# Nanobody design against a ribonuclease P protein

The target is the ribonuclease P protein component from a Clostridiales bacterium.

Target sequence: MQQQYRIRKNGHFRFVYRRGKHASGKLIRLHYVKARRIQVGFSVSRQVGGAVTRNLVKRRLRESFRHLIPDVKGGHYVFTANPASALASYQELSNQMRALLSRVDALKGAP

Starting nanobody, numbered sequentially along the chain: DVQLVESGGGLVQPGGSLRLSCAASESISSTEWMAWYRQGPGEQRELVAVILGDTFPRYADSVKGRFTISRDNAKNMVYLLMSNLRPEDTAVYYCNRLSTSPWGQGTQVTVSS

Co-folded model of the target and the binder:
Amino acid sequence: MQQQYRIRKNGHFRFVYRRGKHASGKLIRLHYVKARRIQVGFSVSRQVGGAVTRNLVKRRLRESFRHLIPDVKGGHYVFTANPASALASYQELSNQMRALLSRVDALKGAP
Amino acid sequence: DVQLVESGGGLVQPGGSLRLSCAASESISSTEWMAWYRQGPGEQRELVAVILGDTFPRYADSVKGRFTISRDNAKNMVYLLMSNLRPEDTAVYYCNRLSTSPWGQGTQVTVSS
């Protein structure tokens, strides 16, 4: 995930939370605001675990989204990890991410 | 402050079973995650299992198919049923809320011939 795609400011996270469409799964939640450029933020709370666990979950979410960038519409994305994500496989996280993107109509060329 | 007290540990042979219990001093909301952790000798504490309410368990890969987390809201209890135990499961086991509870003393599980 290159720096050009990252949401960095707390105000930007709050904007997406307030204004975005949202979808929730058992492992992660998504808030999405339509926009020209792709920007993405990942939130992993202390409820998920210690710093090592939170960083691992965040890294997996970044990697999953990076592979989906060609497939997603422009917009601001915030993914929030639920505690079960700490025990999920990479494939489970990836699959749920795609499902959530579909539910908020963020996939290009979706049927 | 919710106090959590672990019990049910002991010495077992490989392949054996144990049920760990976690007693909460007050009711834990069905919207909160409860978890079991373990810490082996010289290791960091690691997450073993989580459950939301009484319906959404998840497990670390090392224990899938052998351990079962469950919750009895009426009794303010969380359980970890451990089956087919292996020497590498030897650890002090702790329960906790994933958000805020102090750690208890834990309960020792030793799997040895």

All structures and changes in binding described here are computed predictions, not laboratory measurements.

## The CDR2 and CDR3 loops

Trial 1 makes V50->P in the binder's CDR2, and the predicted consequence for binding is a loss. Neither this variant nor its parent, the starting design, can be placed reliably on the target, so contacts offer no explanation.

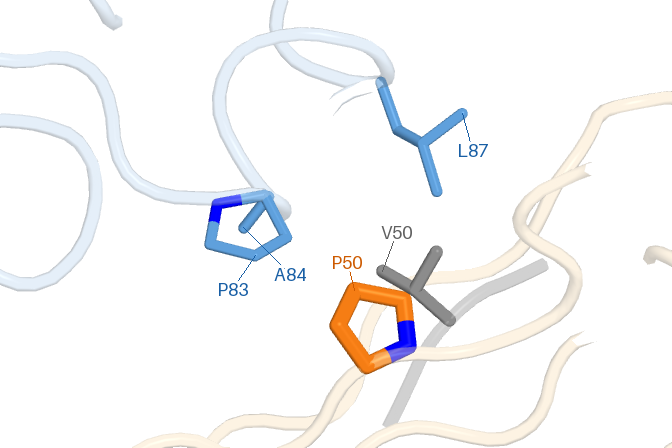
V50->P near target P83, A84 and L87, with the old side chain in gray, the new one in orange and target residues in blue. In every panel, a dashed line is a polar contact in that particular model; only those that persist from model to model count as bonds in the text.

When trial 2 introduces F56->P in CDR2 and L98->Y in CDR3, predicted binding is weakened. The position of the binder remains uncertain, and the effects of the two mutations cannot be separated.

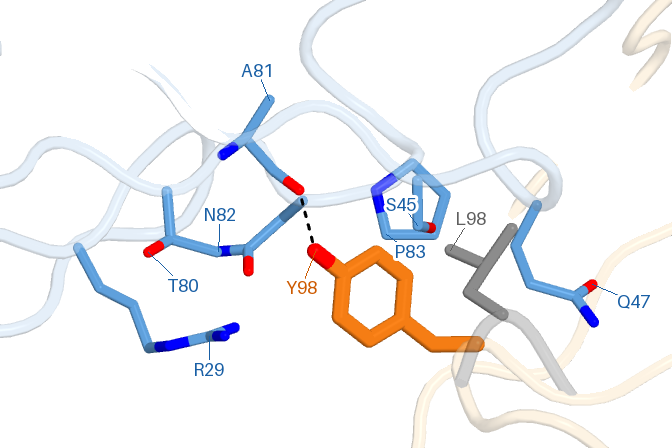
L98->Y near target Q47, N82 and P83, with the old binder laid onto the new pose.

In trial 3, where R58->Y in CDR2 accompanies S99->Y in CDR3, computed affinity slips. Again there is no dependable complex to interpret, and the starting design remains the parent.

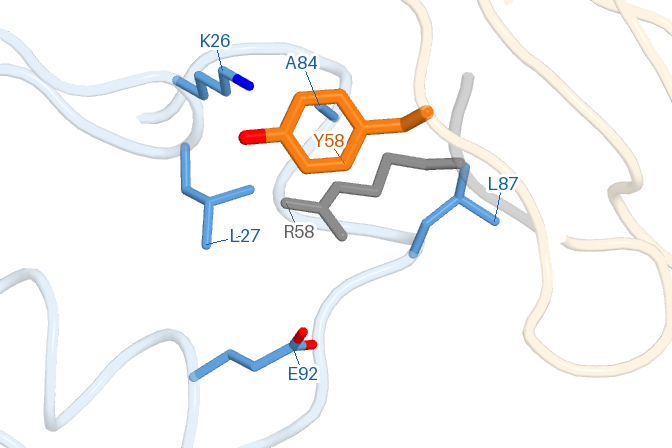
R58->Y near target L27, L87 and E92.

Trial 4 combines F56->W with L98->P, and the variant is predicted to perform better than the parent. A credible binding arrangement now emerges: binder W56 lies against K26 in a target loop, while P98 rests on the target's helical residues Q47 and P83. Tryptophan offers a broad face to the hydrocarbon stem of lysine, and proline supplies a compact ring that also restrains the backbone. Either or both may be responsible, and both are carried forward.

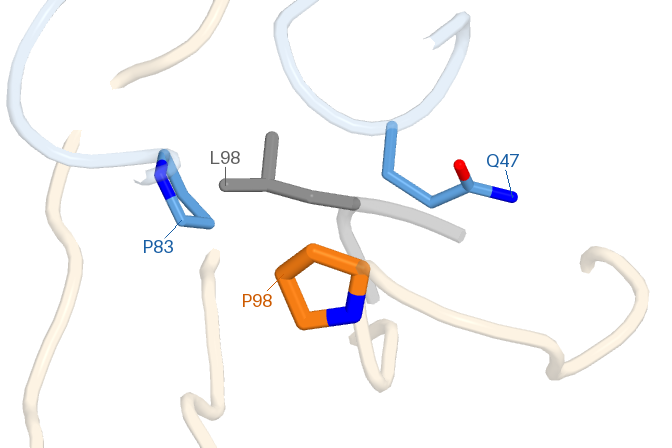
L98->P with target Q47 and P83.

The binder of trial 5, with W56->E and P98->F, should bind less avidly than the parent, according to the prediction. The fit against target K26, Q47 and P83 gives way to an uncertain placement. Glutamate removes an aromatic surface and phenylalanine puts a bulky ring where a small one sat, but the trial does not show which matters more.

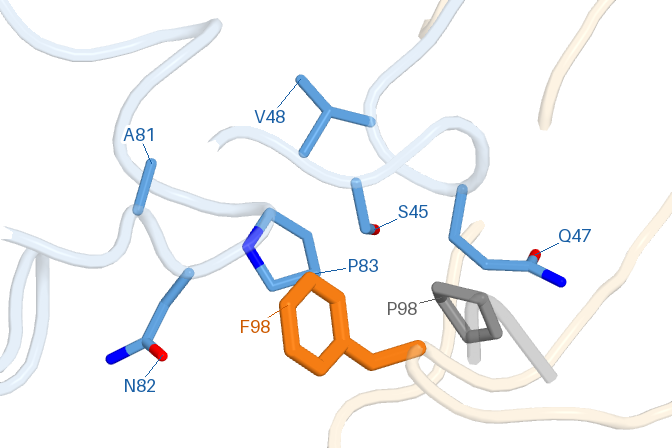
P98->F near target Q47, N82 and P83.

## Around the target's P83 to E92 stretch and K26 loop

Trial 6 pairs W33->I in CDR1 with R58->F, and the predicted consequence is a large loss. In the parent, binder W33 covers target N82, P83 and A84, while R58 lies along target L87 and forms a salt bridge with E92. The variant has no well-defined position on the target. It gives up both a broad ring and a positive charge, and either could account for the result.

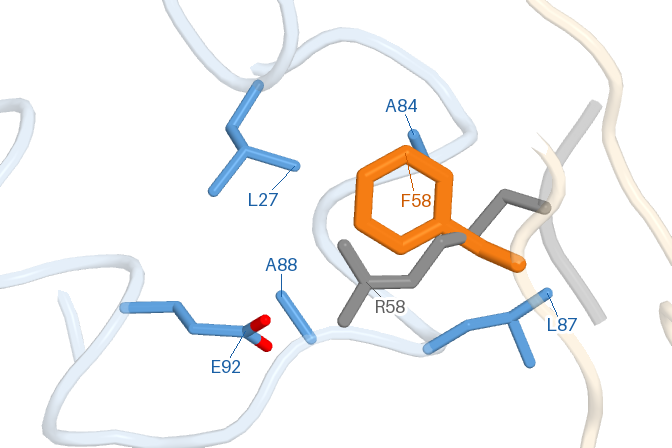
R58->F near target L87, A88 and E92.

When trial 7 introduces R58->K alone, predicted binding is improved. Lysine keeps the salt bridge to target E92 and the contact with L87, and also meets the target's loop residues L27 and A88. Its slender, flexible chain probably settles among these nonpolar groups more readily than arginine, with its wide, flat tip. K58 becomes part of the parent.

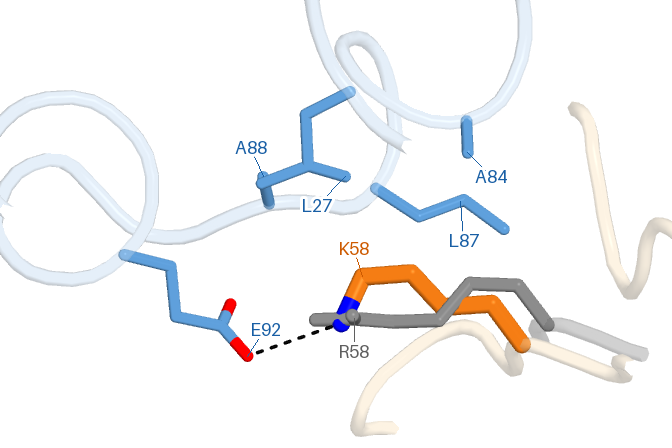
R58->K with target L27, L87, A88 and E92.

In trial 8, where W56->D is made, computed affinity falls sharply. The parent's tryptophan spans target K26 and A84. Aspartate still touches K26 and even forms a salt bridge with it, but no longer reaches A84. The likely lesson is that a charge pair, which must compete with water, cannot repay the loss of a large packing surface here. The parent keeps W56.

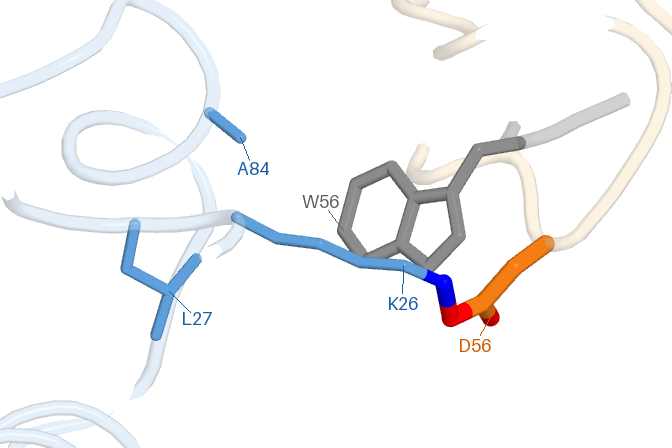
W56->D with target K26, L27 and A84.

The variant of trial 9, with L52->M in CDR2 and P98->L, is predicted to perform far worse than the parent. Binder L52 only grazes target K26, whereas P98 is seated on Q47 and P83, and after the mutations the complex is no longer reliably defined. Restoring the original leucine at 98 is a plausible cause, although a contribution from the methionine cannot be excluded.

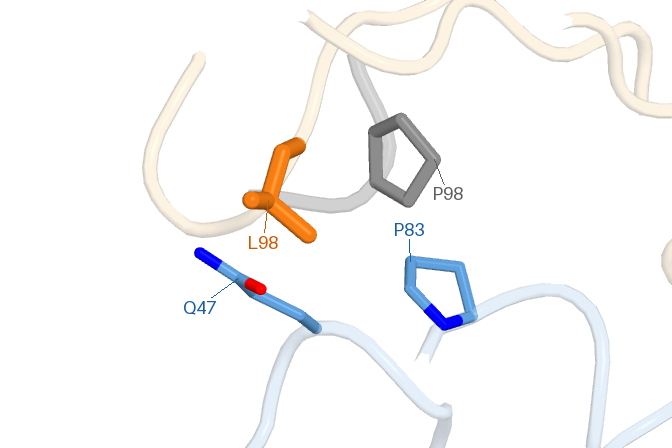
P98->L near target Q47 and P83, with the variant laid onto the earlier design's pose.

With L52->F and P98->E, the binder of trial 10 is expected to bind less avidly than the parent. F52 makes fuller contact than leucine did, lying against target K26 and A84, but E98 leaves Q47 and P83 and merely brushes target R29.

The whole binder shifts as well. Its Y37 gains a hydrogen bond to the backbone of target Q47, its T100 hydrogen-bonds to the same residue, and its L47 meets target P83. Meanwhile, binder W33 and W56 lose target A84, and binder V50 loses target L87. The new contacts apparently fail to make up for the old ones, which shows why a local gain must be judged across the whole interface.

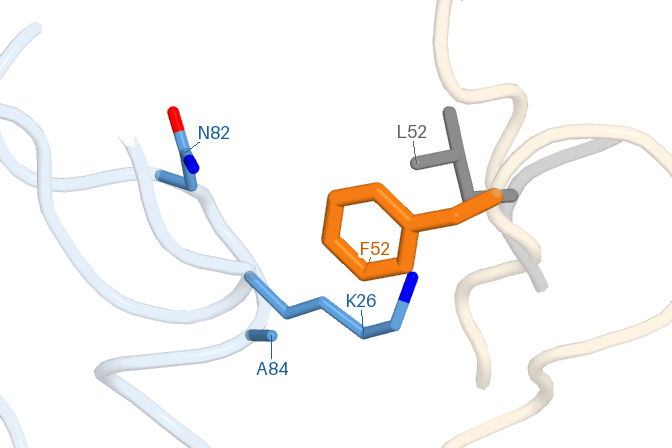
L52->F with target K26, N82 and A84.

Trial 11 makes T100->W in CDR3, and the predicted consequence is essentially no difference. Neither side chain holds a steady contact with the target, so the added bulk seems to have nothing to lean on. The parent keeps T100.

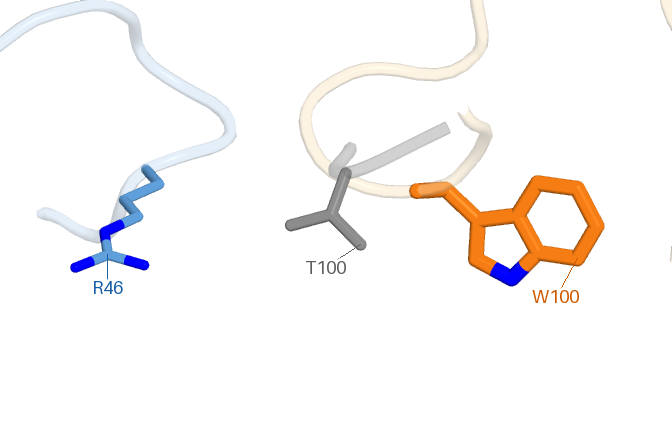
T100->W near target R46.

When trial 12 introduces V50->F and L52->T, predicted binding is greatly weakened. The parent's V50 sits against target A84 and L87, with L52 at the fringe of target K26, but the variant cannot be placed with confidence. Phenylalanine may crowd a space suited to valine, though the threonine could also be responsible.

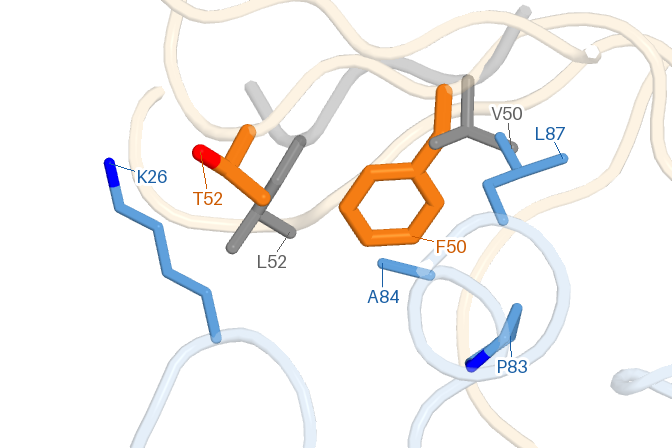
V50->F and L52->T near target K26, P83, A84 and L87.

## CDR3 and the target's R46 and Q47

In trial 13, where P98->Y is the only mutation, computed affinity drops steeply. Tyrosine touches the same target residues as proline, Q47 and P83, so the contacts alone do not explain the drop. Proline's compact shape or its restraint of the loop may be what counts. That reading agrees with the weaker predictions for the paired mutations that replaced it with phenylalanine, leucine or glutamate.

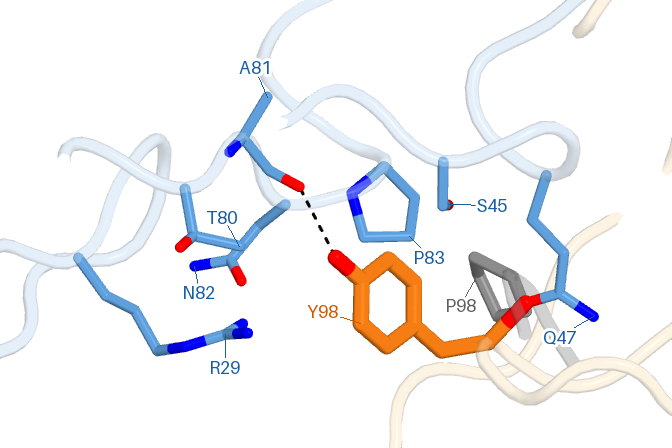
P98->Y near target Q47, N82 and P83, with the old binder laid onto the new pose.

The S99->G variant of trial 14 is predicted to perform better than the parent. Serine makes only glancing contact with target Q47, and glycine lightly touches both R46 and Q47. So small a change in contact is an incomplete explanation. Having no side chain, glycine may let the backbone turn more easily beside P98 and approach the target helix. G99 is carried forward.

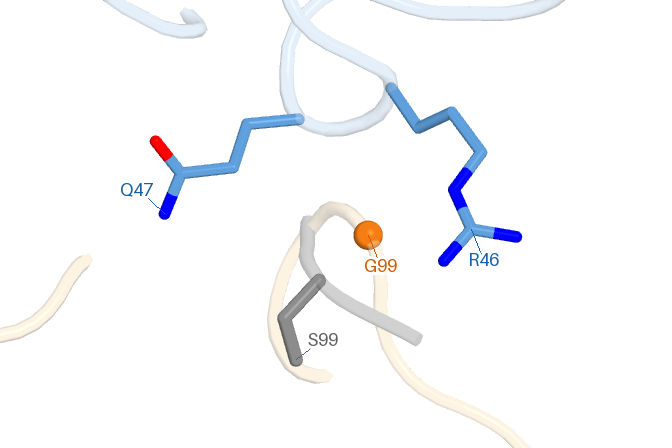
S99->G with target R46 and Q47.

## CDR2 beside the target's L87

With K58->I, the binder of trial 15 is expected to bind far less avidly than the parent. Isoleucine keeps contact with target L87 and picks up K26 and A84, but gives up L27, A88 and the salt bridge to E92. Binder W56 also loses its contact with target A84. A short, branched, nonpolar residue apparently cannot replace lysine's combination of reach and charge. The tyrosine and phenylalanine tried here alongside other mutations also lack that charge.

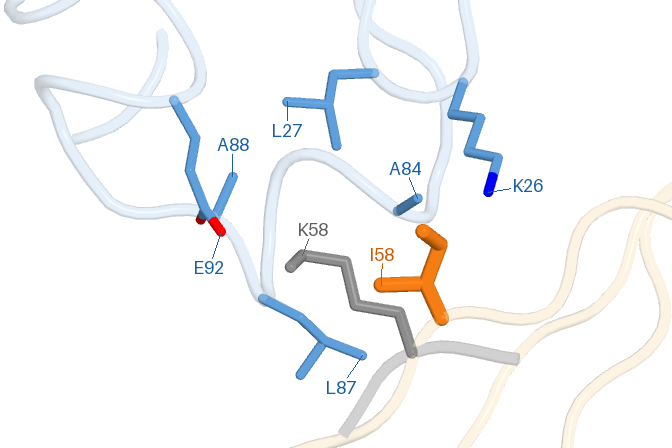
K58->I with target K26, L27, A84, L87, A88 and E92.

Trial 16 makes Y59->N in CDR2, with no appreciable consequence for predicted binding. Both residues only skim target L87, which suggests that the aromatic ring adds little to the interface. Y59 is retained.

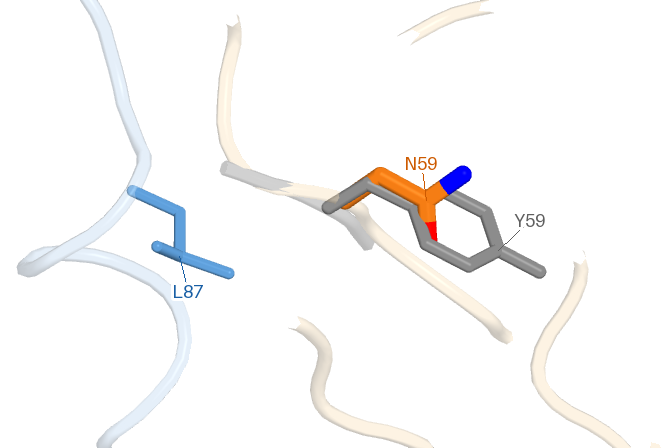
Y59->N with target L87.

## The interface as a whole

The best design carries F56->W, R58->K, L98->P and S99->G. It is predicted to bind far better than the starting nanobody, and its modelled interface is of moderate confidence.

Final sequence: DVQLVESGGGLVQPGGSLRLSCAASESISSTEWMAWYRQGPGEQRELVAVILGDTWPKYADSVKGRFTISRDNAKNMVYLLMSNLRPEDTAVYYCNRPGTSPWGQGTQVTVSS

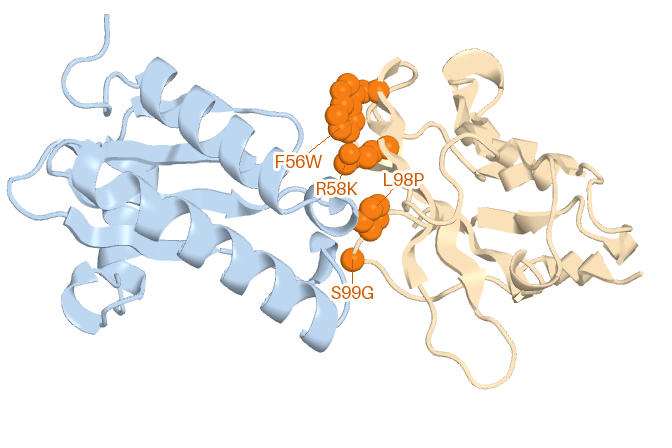
The final complex, with the target in pale blue, the binder in pale orange and side chains that differ from the start as orange spheres.

The predictions favor a binder that covers the largely nonpolar target surface around P83, A84 and L87. Binder W33 lies over N82, P83 and A84, binder V50 meets A84, and framework L47 meets L87. A broad ring at 33 and a compact side chain at 50 are sensible to keep, although the evidence for W33 comes from a paired mutation, and that for V50 is also indirect.

Around this patch, the predictions favor tryptophan at binder position 56 to span target K26 and A84. At 58 they favor lysine, whose stem runs past target L27, L87 and A88 while its charge pairs with E92. In CDR3 they favor proline at 98 against target Q47 and P83, followed by glycine at 99. Binder positions 59 and 100 appear tolerant, on the evidence of one mutation each.

The predictions argue against trading W56 for an acidic residue, even one that makes a salt bridge, against a short nonpolar residue in place of K58, and against a larger side chain in place of P98.